User: The target is a MaoC-like domain-containing protein from the Terrabacteria group. The binder is an antibody Fv, with H: and L: marking its heavy and light chains; residues without a prefix belong to the target, and numbering runs sequentially along each chain.
Target sequence: MNNYPTMSTVQIGDELPKMKKQASEAELFLYSAASFNPHRIHYDRAYANFEGHDDLVVHGPLQGSWLTQFVTDWAGPRARLLSIEWQNRASAFVGDELIFAGTVTAIDQANTSVELEISEKNIDGTLLMPAKANVRLAGA
Starting antibody, the first parent: VH: QVQLQESGPGLVKPSETLSLTCTVSGSVLEKFTWHWVRQPPGKGLEGLGVIFTRGNRFYNSALMSRVTISKDNSKSQVSLKMSSLTAADTAVYYCARRKSGLGDDVWGQGTTVTVSS VL: DIQMTQSPSSLSASLGDRVTISCSASQGIGDRLNWYQQKPDGTVKLLIYYADNLKSGVPSRFSGSGSGTDYTLTISSLQPEDIATYYCQQGLRALPTFGGGTKLEIK

Structure prediction before any mutation:
């Protein structure tokens, strides 16, 4: 039996296991190709600097996909992601160690769902993306 | 607790070269962009130039022929040189730490430079 | 170069007043707008970054708003320690540029 949360086991204040991500230049190239996003800030460091970025910029949608993965890895295959939303507070850069954390903040027994507050921060503790998710969990 | 401290000559003569040093403690130079800013008496803040994490430099277009910014990671120092000084270069000179998207989040106290015969 | 225009250039207000300072960019800057406070002793501090994000440790009476070319700094209830000159700054390009400043005085 996997140790996924259920409505009978979940508690407000539960913390999700932390997840880490670190994008390489190759990964950014591949994501640009897959998403048809040729913006030079993702692969041309001198141009990223020209636009005021310290280094190559990680795509916002890629970070959003990591937020989604973070939630679904915790919730497991019997759960259903109902919604996820995030804000872009600061850029992530190539080579940054990105840390995902989350906490259960509300439980709705009637709808078999929980609300999560989630964050992506860099190793310096800077908040890059605050997010919220709603997840339907299994009953038992 | 990052601290930045500018140091320089105080008084310099016209036509000479200004050399300023910003000494950094509590921060790694190569993780941030470093910004030199000045303020002439009674006037606003004017950016002079930046040096990025990998060493790329960008300068104020009006001053670019006279300004050079460099850094020495082993000494934790960022330097400004400005040639061909005139009275118009009299100002308080600041160094600042910059991270993109977060602005100039740490500033030095500033050092006064007076250009006078 | 991106020109930043602040208004007013100086402002006098009473303690407790709501104060609004405007900043206009010569082109859209994608919310890459920072606000700085310079105290009379010359000390400069970042207040707000990315148009509306309050720097840690800055009092909640400060707020930022705006988009595109037009941005605003608001002090909800003026306090004595808010006597300063305020600068906006675009962060869209490699070399940031500042507005001309707004000198804020009490009374």
């Amino acid at each position: 039996m996997n140790n996924y949360p259920t409505m009978s086991t979940v508690q407000i204040g539960d913390e999700l296991p932390k997840m880490k991500k670190q994008a390489s230049e190759a990964e950014l190239f591949l994501y640009s190709a897959a998403s048809f996003n040729p913006h030079r800030i993702h692969y041309d460091r001198a141009y990223a600097n020209f636009e005021g970025h310290d280094d190559l910029v990680v795509h916002g949608p890629l970070q959003g996909s990591w937020l989604t993965q973070f939630v679904t890895d915790w919730a497991g295959p019997r759960a259903r992601l109902l919604s996820i939303e995030w804000q872009n507070r600061a850029s992530a850069f190539v080579g940054d160690e990105l840390i995902f954390a989350g906490t259960v903040t509300a439980i709705d027994q009637a709808n078999t769902s929980v609300e999560l507050e989630i964050s992506e921060k860099n190793i310096d503790g800077t908040l890059l993306m605050p997010a919220k998710a709603n997840v339907r969990l299994a009953g038992a | 607790q990052v601290q930045l401290q500018e140091s320089g000559p105080g008084l310099v003569k016209p036509s000479e070269t200004l050399s300023l040093t910003c000494t950094v403690s509590g921060s790694v130079l190569e993780k941030f962009t470093w910004h030199w800013v000045r303020q002439p008496p009674g006037k606003g803040l004017e950016g002079l130039g930046v040096i990025f994490t990998r060493g790329n430099r960008f300068y104020n277009s009006a001053l670019m022929s006279r300004v050079t910014i460099s850094k020495d990671n082993s000494k934790s120092q960022v330097s400004l040189k400005m040639s061909s000084l005139t009275a118009a270069d009299t100002a308080v000179y600041y160094c600042a730490r910059r991270k993109s998207g977060l602005g100039d989040d740490v500033w030095g106290q500033g050092t006064t430079v007076t250009v006078s015969s | 170069d991106i020109q930043m225009t602040q208004s007013p250039s100086s402002l006098s207000a009473s303690l407790g007043d709501r104060v609004t300072i405007s900043c206009s960019a010569s082109q859209g800057i994608g919310d890459r707008l920072n606000w700085y406070q310079q105290k009379p002793d010359g000390t400069v501090k970042l207040l707000i970054y990315y148009a509306d994000n309050l720097k840690s440790g800055v009092p909640s009476r400060f707020s930022g708003s705006g988009s595109g070319t037009d941005y605003t700094l608001t002090i909800s209830s003026l306090q004595p320690e808010d006597i300063a000159t305020y600068y906006c700054q675009q962060g869209l390009r490699a070399l940031p540029t500042f507005g001309g400043g707004t000198k804020l005085e009490i009374k």
All the structures and effects here are computed: each effect reflects an interface score from a structure prediction model, and no experiment has confirmed any of them.

User: Start with L:R32N, in CDR-L1. Relative to the parent, is this mutant a tighter or a looser binder of the target?

Advisor: Neither; its predicted affinity matches the parent's, so the parent stays. L:R32 uses its side chain to hydrogen-bond the backbone of E51. L:N32 is shorter and uncharged, and it makes no lasting contact with the target. That one bond therefore seems to contribute little in this parent.

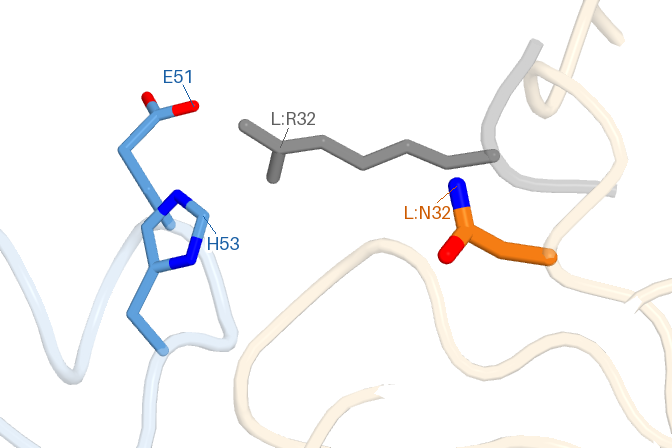
L:R32N in close-up, with the old side chain in gray, the new one in orange and target residues E51 and H53 in blue. These views use one predicted model apiece and draw its polar contacts as dashes; the text follows the consensus of the predictions, so the two can differ.

User: Next, a double mutant: H:F52H in CDR-H2 with L:A94K in CDR-L3. Is it an upgrade over the parent for binding?

Advisor: No, it's a predicted downgrade, and the parent stays. H:F52 lies against N49 and D54, while L:A94 touches F50 and pairs with it backbone to backbone. The model can't place either new side chain with confidence, so the contacts don't explain the loss. One possibility is that histidine, smaller and more polar than phenylalanine, fills the H:F52 site less well. The two changes came together, so neither can be blamed alone.

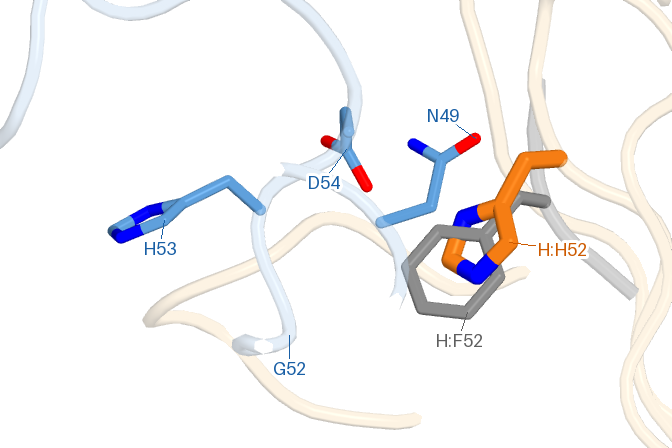
H:F52H in close-up, with target residues N49, G52, H53 and D54.

User: Now H:N56I in CDR-H2 with H:G101N in CDR-H3. In terms of binding, is this mutant an improvement or a regression over the parent?

Advisor: An improvement, and a large one by prediction; it becomes the new parent, carrying both changes. H:N56 only grazes A46 and N49, whereas H:I56 settles against A46. H:G101 has no lasting contact, while H:N101 lies against A90 and its side chain hydrogen-bonds the backbone of S91. A likely reason is that two nearly idle positions now do work, one through a greasy side chain and the other through a polar one. How much each adds is unknown.

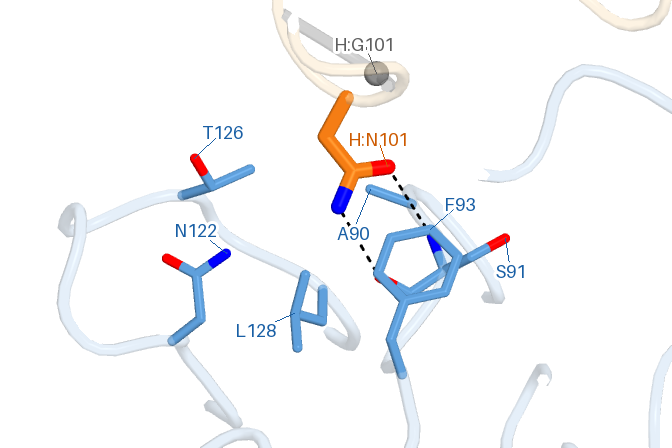
H:G101N in close-up, the old binder laid onto the new pose, with target residues A90, S91, F93, N122, T126 and L128.

User: Staying in CDR-H3, take H:S100R with H:N101H. Is this pair likely to be harmful to binding?

Advisor: Yes, likely harmful, with a large predicted loss; the parent stays. H:S100 rests on H53 and hydrogen-bonds D54 in several ways, through both its backbone and its side chain. H:N101 has the A90 and S91 contacts just described. Neither replacement gets a trustworthy placement, so the cause stays open, though arginine is far bulkier than serine and may not fit where H:S100 sits. The pair can't show which change costs more.

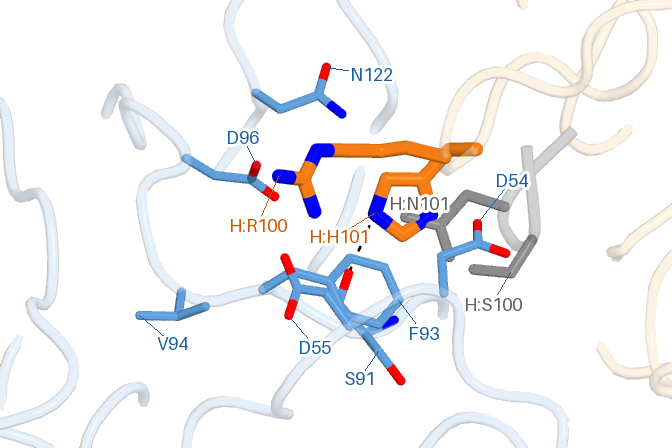
H:S100R and H:N101H in close-up, with target residues D54, D55, S91, F93, V94, D96 and N122.

User: What about H:S100F alone? Would it be a step backward for this binder?

Advisor: Yes, predicted binding worsens by a wide margin, and the parent stays. H:F100 does touch more of the surface, reaching G52, H53 and F93, and its backbone still hydrogen-bonds D54. But the bonds made by the serine side chain are gone, since phenylalanine has no hydroxyl. Nearby, H:K99 loses its salt bridge with D124 and H:N101 its bond to the S91 backbone. New contacts from H:T53 and H:I56 don't make up for this. The likely lesson is that a large ring is a poor trade for a small polar group here.

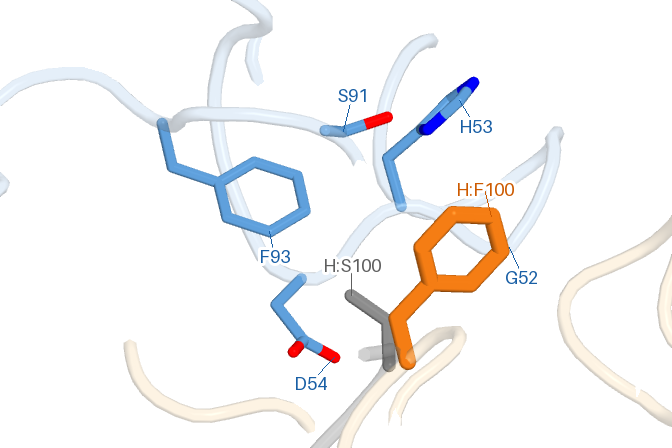
H:S100F in close-up, with target residues G52, H53, D54, S91 and F93.

User: Back to CDR-H2, with H:F52L and H:F58T together. Is the pair expected to be affinity-enhancing or affinity-reducing?

Advisor: Expected to be reducing, and strongly; the parent stays. H:F52 covers N49 and D54, and H:F58 covers N49 and F50. The model is unsure where the new leucine and threonine go, so their contacts can't be compared. Both are smaller than phenylalanine and neither is aromatic, so lost coverage is a plausible reason. The result belongs to the pair, not to either change.

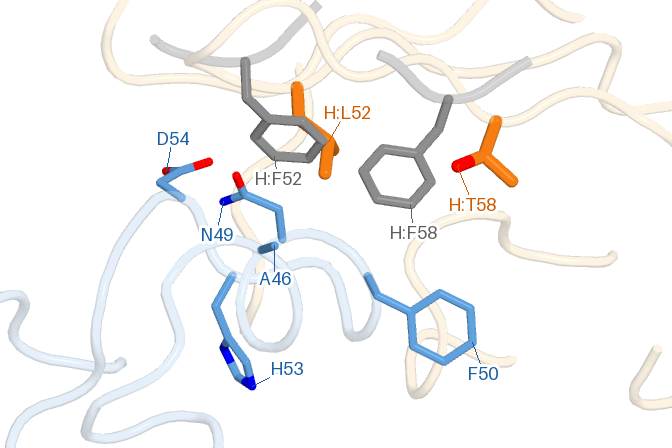
H:F52L and H:F58T in close-up, with target residues A46, N49, F50, H53 and D54.

User: Then H:T53R, also in CDR-H2. Relative to the parent, is this mutant a tighter or a looser binder of the target?

Advisor: Tighter, by prediction, and it becomes the new parent. H:T53 makes only slight contact with D54. H:R53 lies along D54, D55 and F93 and forms a salt bridge with D96. The probable reason is charge: a long, positive side chain suits a patch with several aspartates. H:I56 also gains contact with R45, and H:N101 with S91 and F93. As a single change, this gain can be credited to H:T53R.

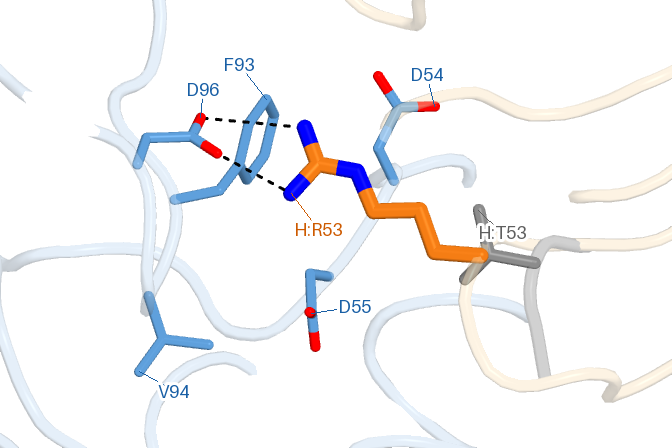
H:T53R in close-up, with target residues D54, D55, F93, V94 and D96.

User: Now two conservative swaps, H:R53K in CDR-H2 and H:S100T in CDR-H3. Is the mutant an upgrade over the parent for binding?

Advisor: No, it's a downgrade, and the predicted loss is large; the parent stays. H:K53 keeps the positive charge but pairs with D55 instead of D96, and it no longer touches D54 or F93. H:T100 keeps its hydrogen bonds to D54 and even adds one to the backbone of G52. The contacts don't account for so large a drop. Lysine's narrower reach across the acidic patch may be part of it, but the extra bulk of threonine can't be ruled out.

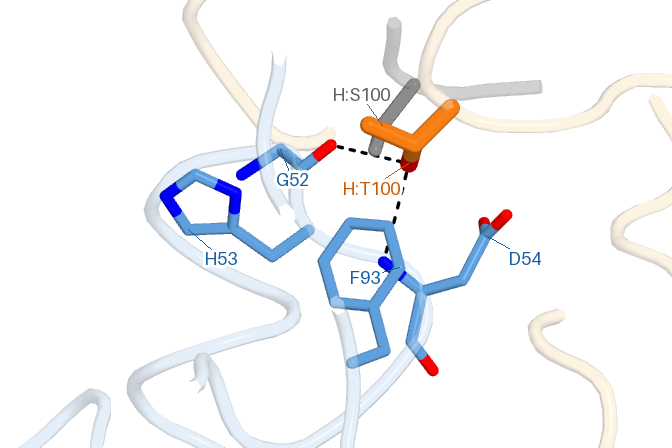
H:S100T in close-up, with target residues G52, H53, D54 and F93.

User: Next, H:F32R in CDR-H1 with L:L92A in CDR-L3. In terms of binding, is this an improvement or a regression over the parent?

Advisor: An improvement, by prediction, and both changes pass into the new parent. H:F32 just grazes D124, whereas H:R32 forms a salt bridge with it. L:L92 and L:A92 both make only light contact around E51 and G52. Opposite charges meeting at D124 are the likeliest reason, though the pair doesn't prove it. Elsewhere, H:R53 now bonds the V94 backbone, and L:R32 bonds the backbones of E51 and G52.

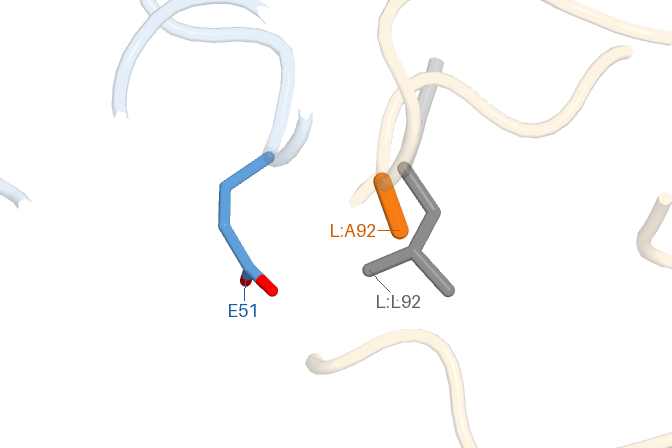
L:L92A in close-up, with target residue E51.

User: Consider H:R54G in CDR-H2 with H:K99D in CDR-H3. Is this pair likely to be harmful to binding?

Advisor: No, likely neutral; the parent stays. That is surprising, because two salt bridges disappear: H:R54 with D55, and H:K99 with D124. H:G54 hardly meets the target, and H:D99 sits near D54 and D124, which carry the same charge. The contacts don't explain the even result. One partial offset may be that H:R54 also sits close to the like-charged R45, and glycine removes that strain.

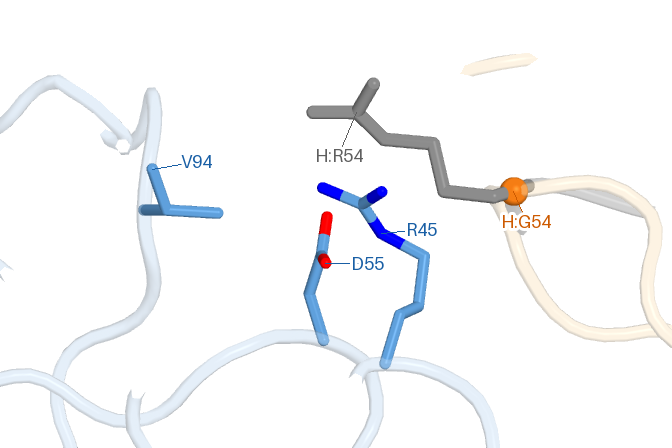
H:R54G in close-up, with target residues R45, D55 and V94.

User: Then H:R98D in CDR-H3 with L:G91T in CDR-L3. Would this mutant be a step backward for this binder?

Advisor: Yes, predicted binding worsens greatly, and the parent stays. H:R98 makes only slight contact with D54, but H:D98 puts a negative charge near that negative residue. Repulsion there is a reasonable guess at the cause. L:G91 and L:T91 both skim E51 and G52, so that contact looks unchanged, but the pair leaves the blame unassigned.

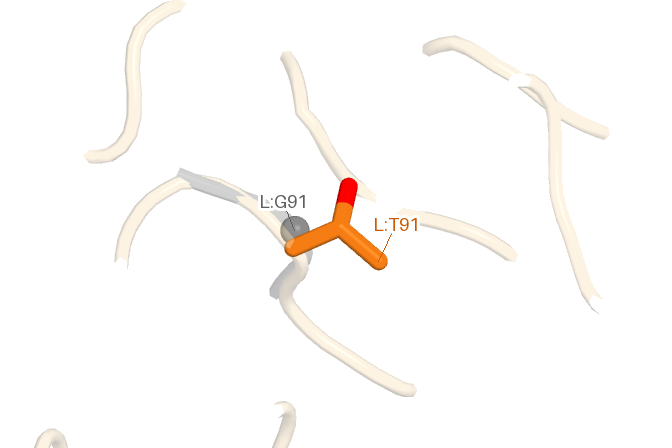
L:G91T in close-up, where no target residue is close enough to be drawn.

User: Return to CDR-L1 with L:R32F. Is it expected to be affinity-enhancing or affinity-reducing?

Advisor: Expected to be reducing, by a large margin; the parent stays. L:R32 now hydrogen-bonds the backbones of both E51 and G52, and L:F32 makes no lasting contact. Yet asparagine also lost its contact here, at no predicted cost in the first parent. So the lost bonds alone may not be the reason; a bulky, nonpolar ring may simply suit this spot badly. H:R53 also shifts, giving up D55 and the V94 backbone for D54.

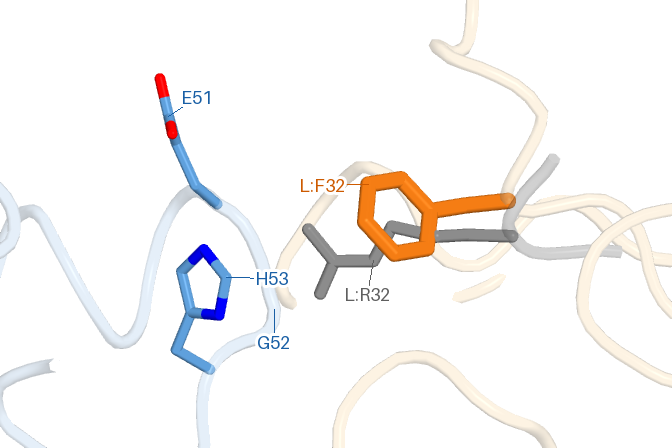
L:R32F in close-up, with target residues E51, G52 and H53.

User: Try H:S100F again, this time in the current parent. Is the mutant a tighter or a looser binder of the target?

Advisor: Looser, with a large predicted loss, so the parent stays. H:F100 touches G52 and H53, but every hydrogen bond between this position and D54 is gone, including the backbone one. H:R53 also loses its D55 salt bridge and its V94 bond, and H:N101 leaves A90. The same inference holds as before: the ring's added contact doesn't replace what serine does.

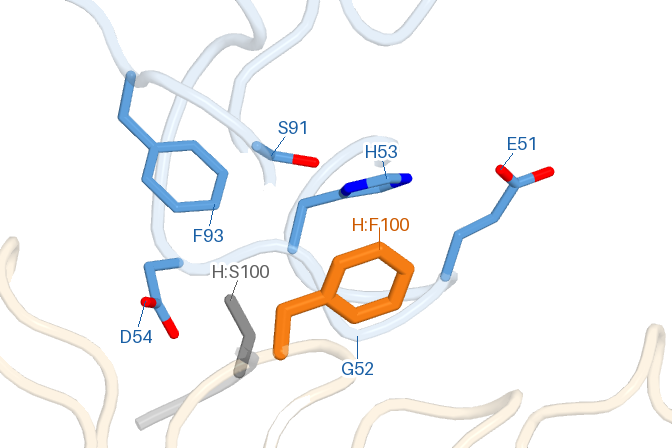
H:S100F in the later parent, in close-up, with target residues E51, G52, H53, D54, S91 and F93.

User: And H:R53P in CDR-H2 with L:R32S in CDR-L1? Is the pair an upgrade over the parent for binding?

Advisor: No, it's a predicted downgrade, and the parent stays. H:R53 has salt bridges with D55 and D96 and a bond to the V94 backbone, while H:P53 scarcely meets D54. L:S32 loses the E51 and G52 bonds. Swapping a charged side chain for an uncharged one beside aspartates probably hurts, but the shares of the two changes can't be separated.

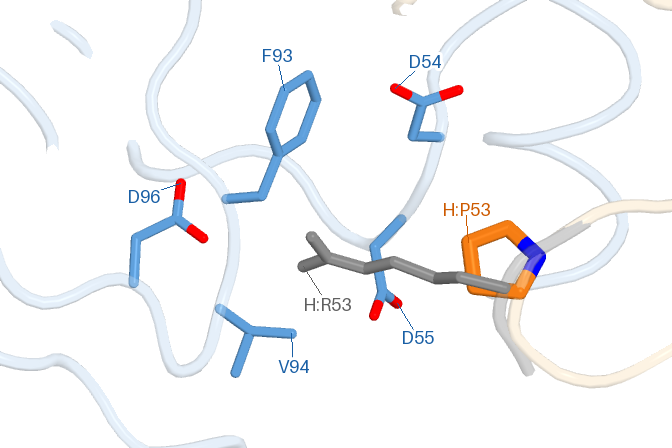
H:R53P in close-up, with target residues D54, D55, F93, V94 and D96.

User: Which design is the overall best?

Advisor: The current parent, which carries H:F32R, H:T53R, H:N56I, H:G101N and L:L92A. It is predicted to bind far better than the starting antibody, though whether it really binds is unknown.
Final design: VH: QVQLQESGPGLVKPSETLSLTCTVSGSVLEKRTWHWVRQPPGKGLEGLGVIFRRGIRFYNSALMSRVTISKDNSKSQVSLKMSSLTAADTAVYYCARRKSNLGDDVWGQGTTVTVSS VL: DIQMTQSPSSLSASLGDRVTISCSASQGIGDRLNWYQQKPDGTVKLLIYYADNLKSGVPSRFSGSGSGTDYTLTISSLQPEDIATYYCQQGARALPTFGGGTKLEIK

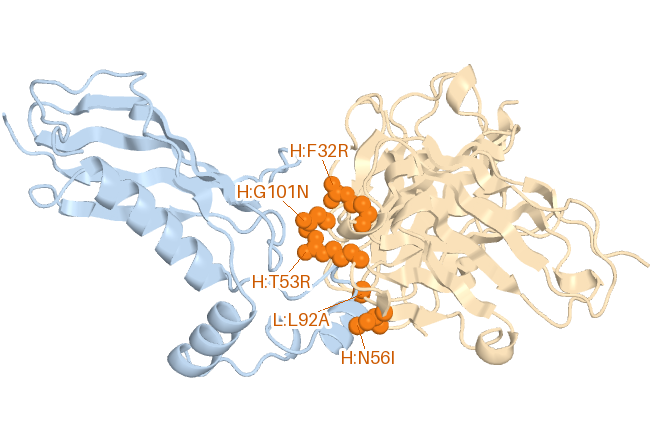
The whole final complex, with the target in pale blue, the binder in pale orange and the side chains that differ from the start as orange spheres.

User: So what does this target want from a binder?

Advisor: The predictions favor a heavy chain that answers the target's acidic patch with positive charge. H:53 is the clearest case: arginine beats threonine on its own, and lysine and proline both do worse, though each came with a second change. Arginine at H:32, facing D124, is also favored, with the caveat that it arrived alongside L:L92A. Not every charged contact matters equally, since losing H:R54 and H:K99 together is predicted to cost nothing.

H:100 favors serine, small and able to hydrogen-bond D54. Phenylalanine fails there twice on its own, and arginine and threonine both appear in pairs that lose heavily. Beside it, asparagine at H:101 is favored for reaching A90 and S91, and isoleucine at H:56 for resting on A46, but those two were only gained together.

H:52 and H:58 appear to want phenylalanine against N49 and its neighbors; smaller or more polar replacements lose, always in pairs. On the light chain, L:32 tolerates asparagine in the first parent but not phenylalanine later, so a bulky ring is best avoided. Keeping alanine at L:94, beside F50, is the cautious choice, as lysine was only tried in a losing pair. An acidic residue at H:98, near D54, also looks unwise, though that too rests on a pair.